# Side-chain requirements of a nanobody directed at PrtN

A proline in a loop of the *Acinetobacter* pyocin activator protein PrtN marked the centre of the site studied here, beside a helical surface bearing both acidic and aliphatic side chains. A nanobody against this site was altered by single substitutions, and each variant was compared with the best design at that point, termed the parent. All structures and effects on binding were computed rather than measured, and may be mistaken.

Target sequence: MLTDLTTSDYLFLKYRSVHIKLEDVVKEYYPNLNKENMLTRARQQRFPFTCFRIDESQKGAFFVNLHELAEVIDDIYRIQYSIFQNKVQKAIKAS

Starting nanobody sequence: QVQLQESGGGLVQPGGSLRLSCAASGTGSIIYSPGWYRQAPGKERELVASIFSSGRTNYAESVEGRFTISRDNVKNTLYLQMNSLKPEDTAMYYCRDRLRGSWGQGTQVTVSS

Computed backbone of the complex, before any changes:
Amino acid sequence: MLTDLTTSDYLFLKYRSVHIKLEDVVKEYYPNLNKENMLTRARQQRFPFTCFRIDESQKGAFFVNLHELAEVIDDIYRIQYSIFQNKVQKAIKAS
Amino acid sequence: QVQLQESGGGLVQPGGSLRLSCAASGTGSIIYSPGWYRQAPGKERELVASIFSSGRTNYAESVEGRFTISRDNVKNTLYLQMNSLKPEDTAMYYCRDRLRGSWGQGTQVTVSS
């Protein structure tokens, strides 16, 4: 059970939706980004995932696809782990 | 830091085709959450196409059906096939790693008779 769940499986358990409100994603993963800047970044498509509106009655609300978010989270970890490994190797060689 | 280099731009007649390429270099030559953007004179830079490792693609409405984004994971190269080009497609085209925020220097596409 513990080792077989994907990132998207965990995100689904957390958000219980295939499309997640951008505000909820930002509150979790970009906690210092205020609402005005969040909306500007979304309109400019500057997030690493697609920001879109599902229906016009939800003016101002952006959503993020669960699977795109999962891919971004995994990529962030992959990059950060590589940076960590390089720092560890430099520290070992310097000692 | 990844470095991105676009190529394949040029002058083409309306209705013509071009294929843009974006090569990544530097440590870890992978382009994360890649996208093509364009900027016409006097306009803001806009996202034209994006692709994810799942194969999911997204296109601006203005280019859907005419442009195709693809990638070659062996060469770490991003492509934009542009068909049925129109004068309004004239712009500087940029490749971007949307996760790192990195931009290429751009390649000019000019559609003129």

Residues were numbered sequentially along each chain, without an antibody numbering scheme. In the starting model, the nanobody's CDR3 loop, its CDR1 residue Ser33 and parts of its framework met the target loop around Gln45, Arg46 and Pro48. CDR2 faced the target's Glu68 and Glu71, while CDR1 and CDR3 both reached its Asp75 and Ile79.

## CDR3 at the proline loop

The first variant changed binder Arg98, which rested against target Pro48, to Leu. As a result, predicted affinity fell sharply. The variant could not be placed reliably on the target, so its contacts were unknown. Leucine preserves some of arginine's hydrocarbon character, which suggested that reach or the polar guanidinium group also mattered.

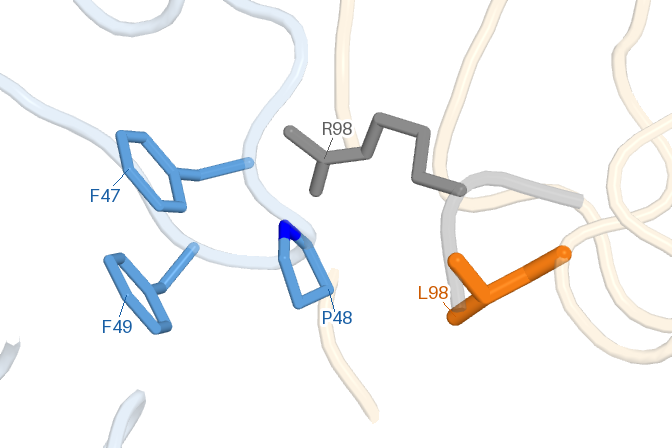
Arg98 to Leu, superimposed on the parent's pose, with the old side chain in gray, the new one in orange and target Phe47, Pro48 and Phe49 in blue. Each close-up shows one of several predicted models, with close polar atoms joined by dashes; the text counts only contacts that most of the models share.

Arg98 to Ile replaced the same contact with Pro48 by a β-branched side chain. The model suggested that this left affinity far lower than before. No dependable complex emerged, and the shared result of the two isomers pointed to the loss of arginine more than to a particular branching pattern.

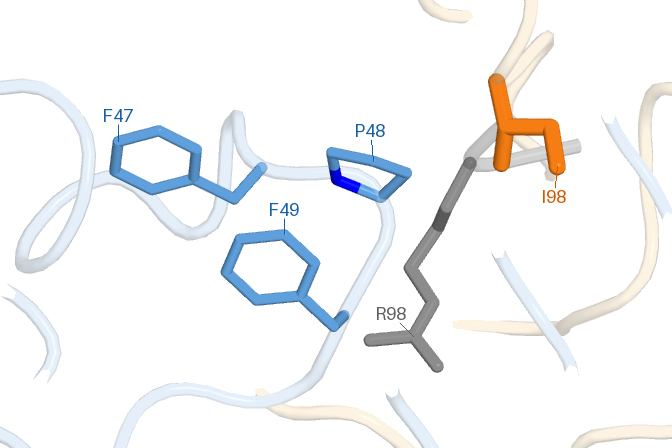
Arg98 to Ile beside target Phe47, Pro48 and Phe49.

## CDR2 and the acidic surface

Binder Phe52, which lay against target Glu68 and Glu71, was changed to His. The predicted outcome for engagement of the target was a large loss, and no binding geometry could be assigned with confidence. The smaller, more polar ring may have been a poor cover for the methylene groups of the glutamates.

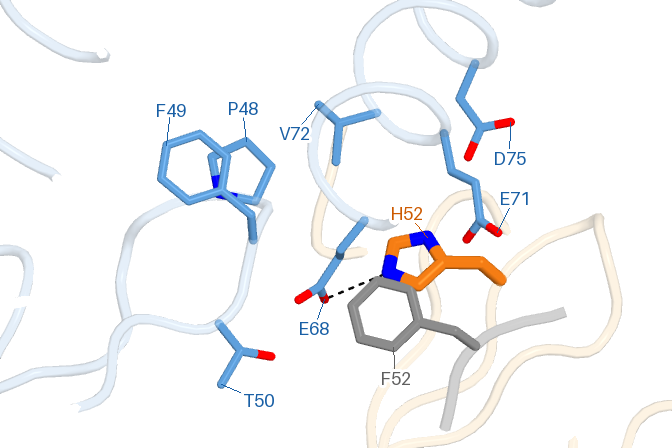
Phe52 to His, with target residues including Pro48, Glu68, Glu71 and Val72.

Binder Arg56 lay along target Glu68 and formed a salt bridge with it. Introducing Tyr in its place lowered the computed affinity, and the variant's position on the target was uncertain. Tyrosine can donate a hydrogen bond but carries no positive charge, so weaker attraction to the acidic surface was a plausible cause.

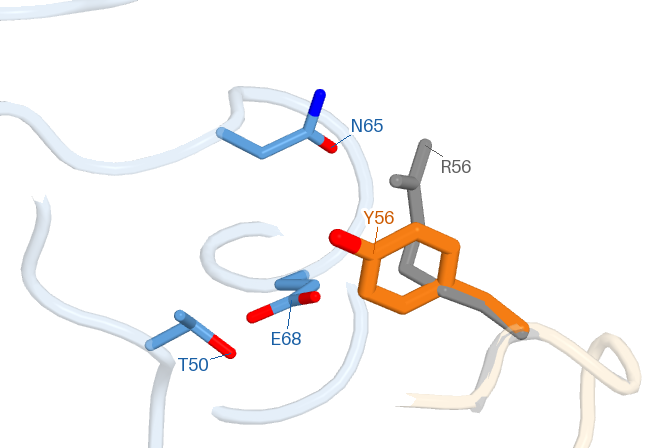
Arg56 to Tyr, overlaid on the parent's pose near target Thr50, Asn65 and Glu68.

Phe52 to Lys put a positive charge where the binder's ring had touched Glu68 and Glu71. The change was predicted to be strongly destabilizing for binding. There was no trustworthy structure in which to look for a salt bridge. As with histidine, the cost of shielding a polar group from water may have outweighed any attraction to the nearby carboxylates.

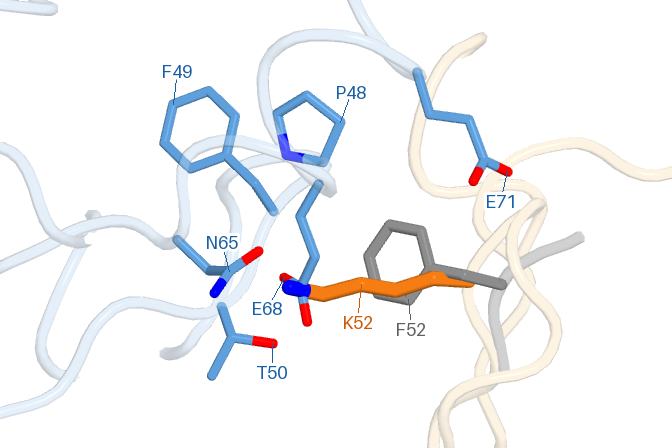
Lys in place of Phe52, set on the parent's pose among target residues including Thr50, Glu68 and Glu71.

## Contacts along the loop and helix

Binder Leu99, which spanned target Pro48 in the loop and Asp75, Ile76 and Ile79 in the helix, was changed to Asn. This variant was expected to bind far more weakly than the parent. It adopted no well-defined pose, probably because an amide, although similar to leucine in size, is ill suited to a largely nonpolar recess.

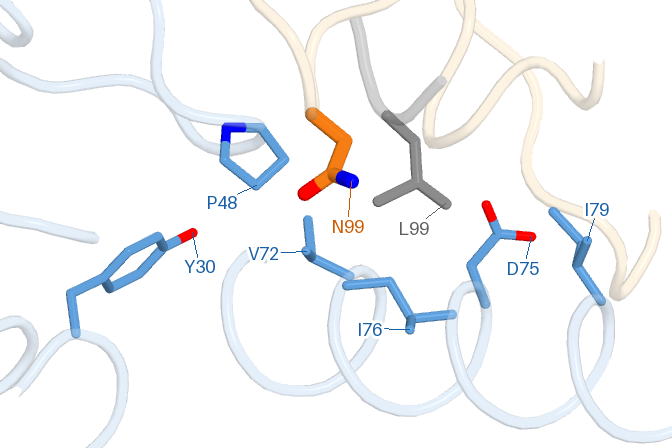
Leu99 to Asn, with target Tyr30, Pro48, Val72, Asp75, Ile76 and Ile79.

Asn58 to Leu made the reverse exchange, at a binder residue that hydrogen bonded to target Thr50. With this substitution, modelled affinity decreased, and the arrangement of the complex became doubtful. A leucine side chain cannot form that hydrogen bond, which offered the simplest explanation.

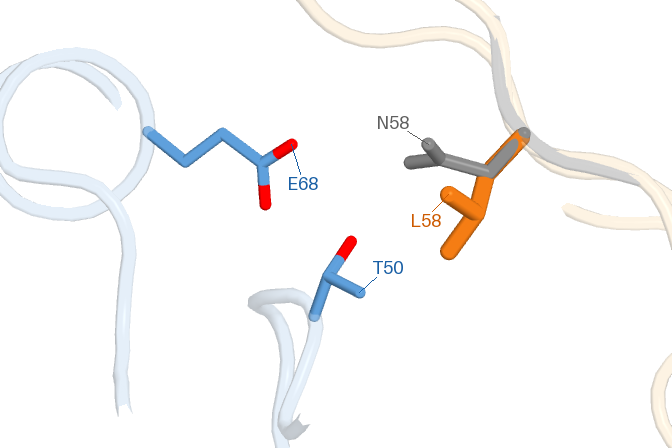
Asn58 to Leu, superimposed on the parent's pose beside target Thr50 and Glu68.

In CDR1, binder Tyr32 leaned on target Asp75 and Ile79 and was replaced by Leu. The calculation put affinity far below that of the parent and gave no reliable placement. Hydrophobicity alone appeared insufficient, perhaps because leucine lacks the length and flat face of the ring.

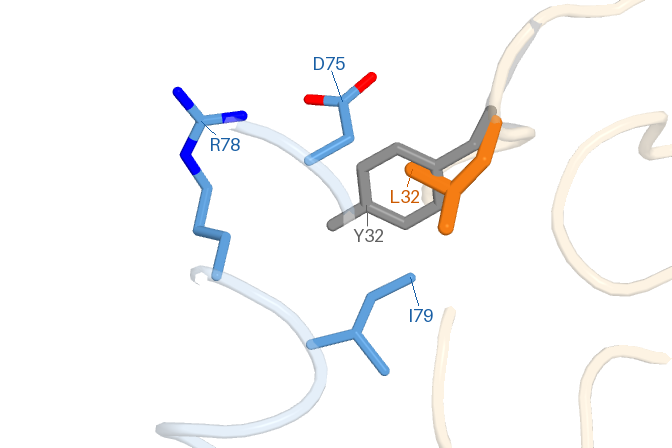
Tyr32 to Leu, overlaid on the parent's pose with target Asp75, Arg78 and Ile79.

Tyr32 to Asn offered Asp75 and Ile79 a small polar neighbour instead. The computed outcome for engagement was again a large loss. New contacts could not be established, but the results with leucine and asparagine together suggested that the broad aromatic surface was important.

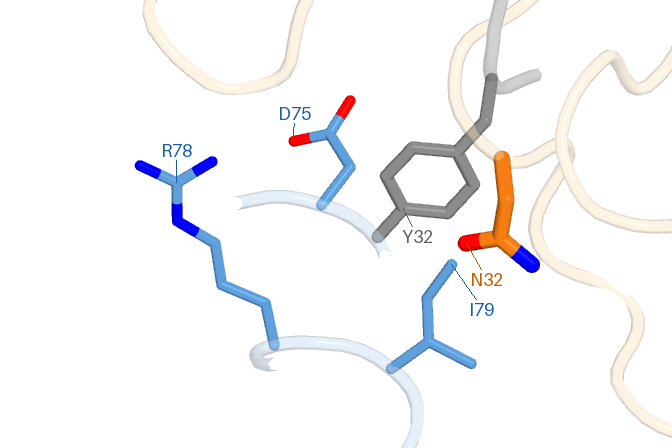
Tyr32 to Asn opposite target Asp75, Arg78 and Ile79.

Binder Phe52, still in contact with Glu68 and Glu71 in the unchanged parent, was next replaced by Met. Introducing methionine raised the predicted affinity, and this variant became the parent. Met52 kept the contacts with both glutamates. Elsewhere, binder Asn58 settled against target Thr50, and binder Arg96 came to lie along target Arg46 and hydrogen bond to its backbone. Unlike histidine or lysine, methionine kept the position nonpolar, and its flexibility may have allowed a closer fit than the rigid phenyl ring.

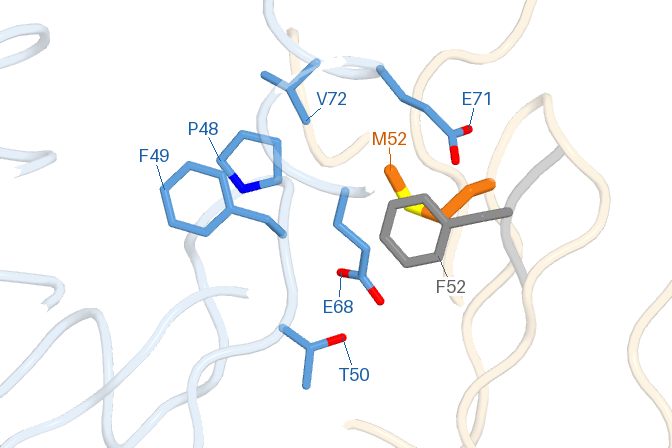
Phe52 to Met among target Pro48, Phe49, Thr50, Glu68, Glu71 and Val72.

## The flanks of the site

In the Met52 parent, binder Gly28 had no persistent contact with the target and was changed to Ile. The prediction classed this substitution as stabilizing for binding, and it was carried forward with Met52. Ile28 reached target Ile83, and binder Arg100 gained contact with target Ile79, although Asn58 no longer packed against Thr50. The gain probably came from extending the interface over the hydrophobic part of the helix.

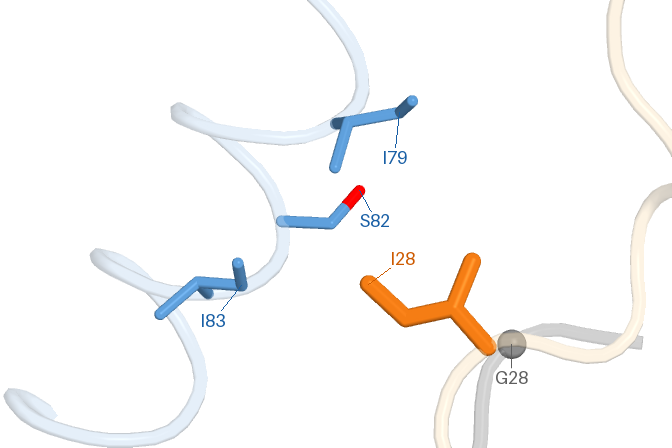
Gly28 to Ile near target Ile79, Ser82 and Ile83.

On the other flank, binder Arg96 was changed to Ile. The arginine had lain against target Arg46 and bonded to its backbone, while also bringing like charges close together. Binding of this variant was expected to be much weaker than the parent's. Ile96 made no lasting contact with the target. Binder Arg98 gained a salt bridge with target Glu68, but the binder lost the packing of Ile28 on Ile83, the salt bridge from Glu44 to target Arg43 and the hydrogen bond from Ser53 to target Glu71. Such scattered changes suggested that Arg96 helped to orient the whole nanobody, a benefit that outweighed any charge repulsion.

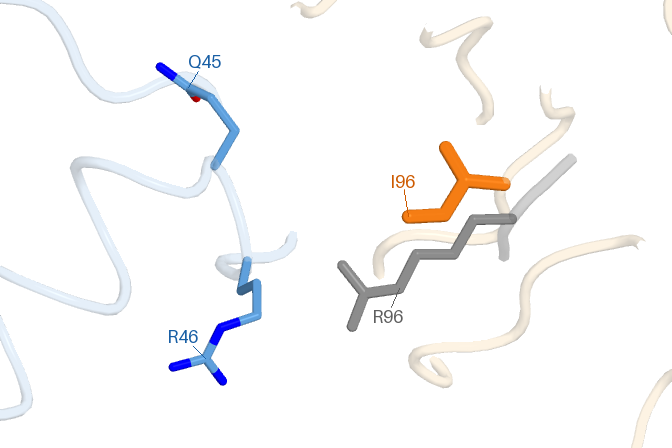
Arg96 to Ile beside target Gln45 and Arg46.

Binder Ile28, which touched target Ile83, was then changed to Met. As a result, predicted affinity decreased, and isoleucine was retained. Met28 lay against target Ile79 and Ser82 instead of Ile83. Because isoleucine was preferred to both glycine and methionine, the position seemed to suit a compact, less mobile hydrophobic group directed at Ile83.

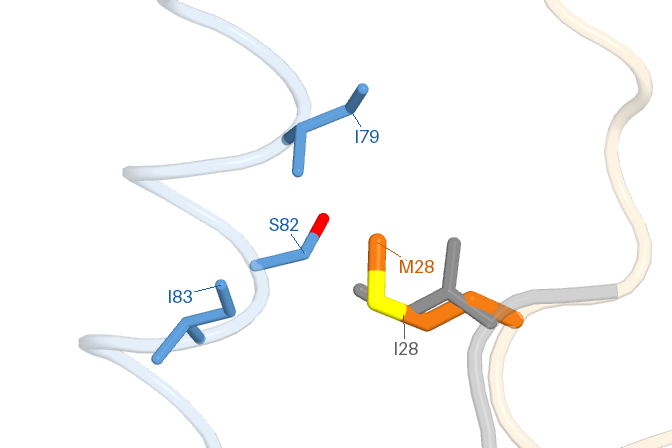
Ile28 to Met, with target Ile79, Ser82 and Ile83.

## The backbone of the proline loop

In the parent carrying Ile28 and Met52, binder Arg98 both rested on target Pro48 and hydrogen bonded to its backbone. The model suggested that changing Arg98 to Val left affinity far lower than before, with no credible arrangement of the complex. Valine, like leucine and isoleucine, has no side-chain donor, which supported the inference that this position needed a long residue capable of hydrogen bonding.

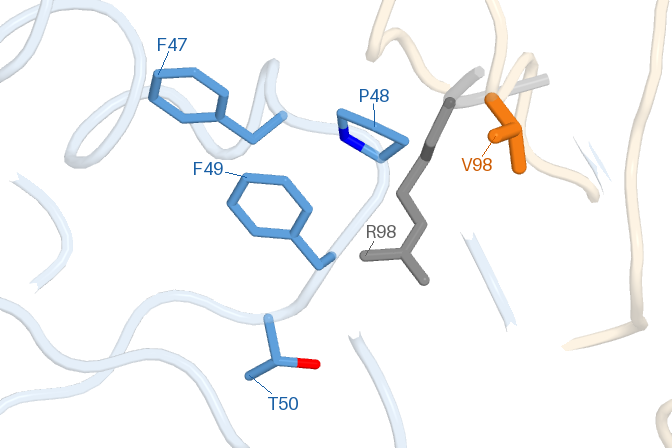
Arg98 to Val beside target Phe47, Pro48, Phe49 and Thr50.

## CDR1 behind the contact surface

Binder Pro34, which made no sustained contact with the target, was changed to Ala. The predicted outcome for engagement was an improvement, and Ala34 joined Ile28 and Met52 in the parent. The alanine had no steady contact either, but binder Tyr32 now reached target Arg78, and binder Arg98 bonded to the backbone of target Gln45. Binder Ser53 shifted its hydrogen bonding from target Glu71 to Asp75, and the salt bridge between binder Glu44 and target Arg43 was lost. The effect was presumably indirect, with release of proline's backbone constraint letting neighbouring residues adjust.

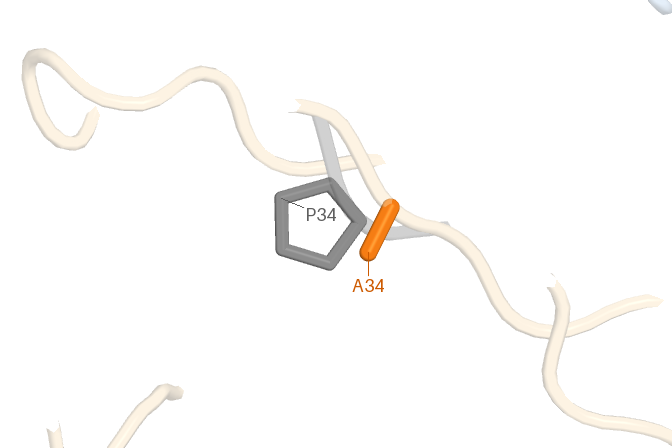
Pro34 to Ala, with no target residue near enough to be drawn.

Binder Ile30, likewise without a stable target contact, was changed to Thr. Introducing threonine kept the computed affinity about where it was, and the parent was retained. Thr30 did not engage the target, although the salt bridge from binder Glu44 to target Arg43 returned. Position 30 appeared to tolerate the added polarity because it lay outside the contact surface.

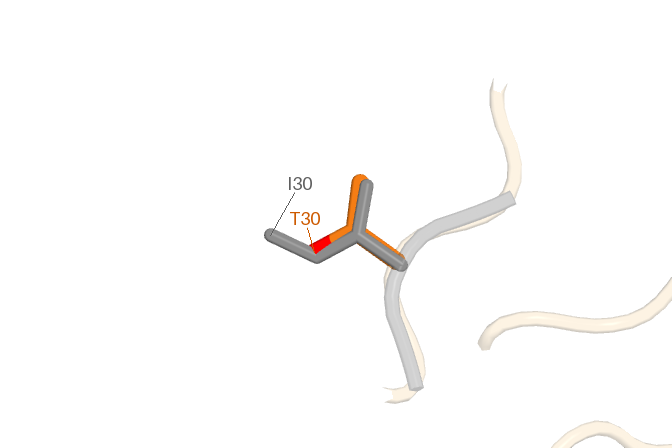
Ile30 to Thr, with no target residue within drawing distance.

## The interface as a whole

The best design combined Gly28 to Ile, Pro34 to Ala and Phe52 to Met. It was predicted to bind far better than the starting nanobody, and its interface was modelled with confidence.

Final nanobody sequence: QVQLQESGGGLVQPGGSLRLSCAASGTISIIYSAGWYRQAPGKERELVASIMSSGRTNYAESVEGRFTISRDNVKNTLYLQMNSLKPEDTAMYYCRDRLRGSWGQGTQVTVSS

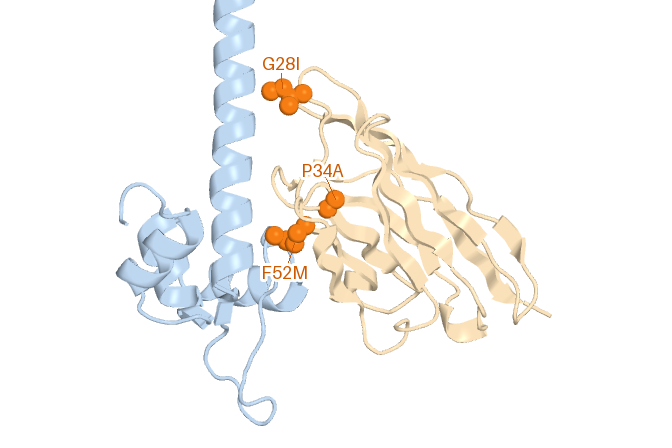
The final complex, with the target in pale blue, the binder in pale orange and the side chains that differ from the start as orange spheres.

At the target's proline loop, the predictions favored a binder that combined packing with hydrogen bonds to the backbone. In the final model, binder Arg96 bonded to the backbone of Arg46, while Arg98 covered Pro48 and bonded to the backbone of Gln45 and Phe47. Binder Ser33 and Tyr37 also bonded to this loop but were never varied. Between loop and helix, nonpolar Leu99 was preferred to an amide.

Along the helix, the predictions favored a flexible nonpolar residue at binder position 52 against Glu68 and Glu71, an aromatic ring at 32 across Asp75, Arg78 and Ile79, and a branched hydrophobic residue at 28 against Ser82 and Ile83. They also favored a hydrogen-bonding side chain at 58 for target Thr50, alanine over proline at 34, and arginine at 56, although its final contact with Glu68 no longer included a salt bridge. The substitutions to avoid, on these predictions, were aliphatic replacements for Arg96, Arg98 or Asn58, smaller side chains at 32, and polar ones at 99 or 52, even where neighbouring glutamates seemed to invite a positive charge.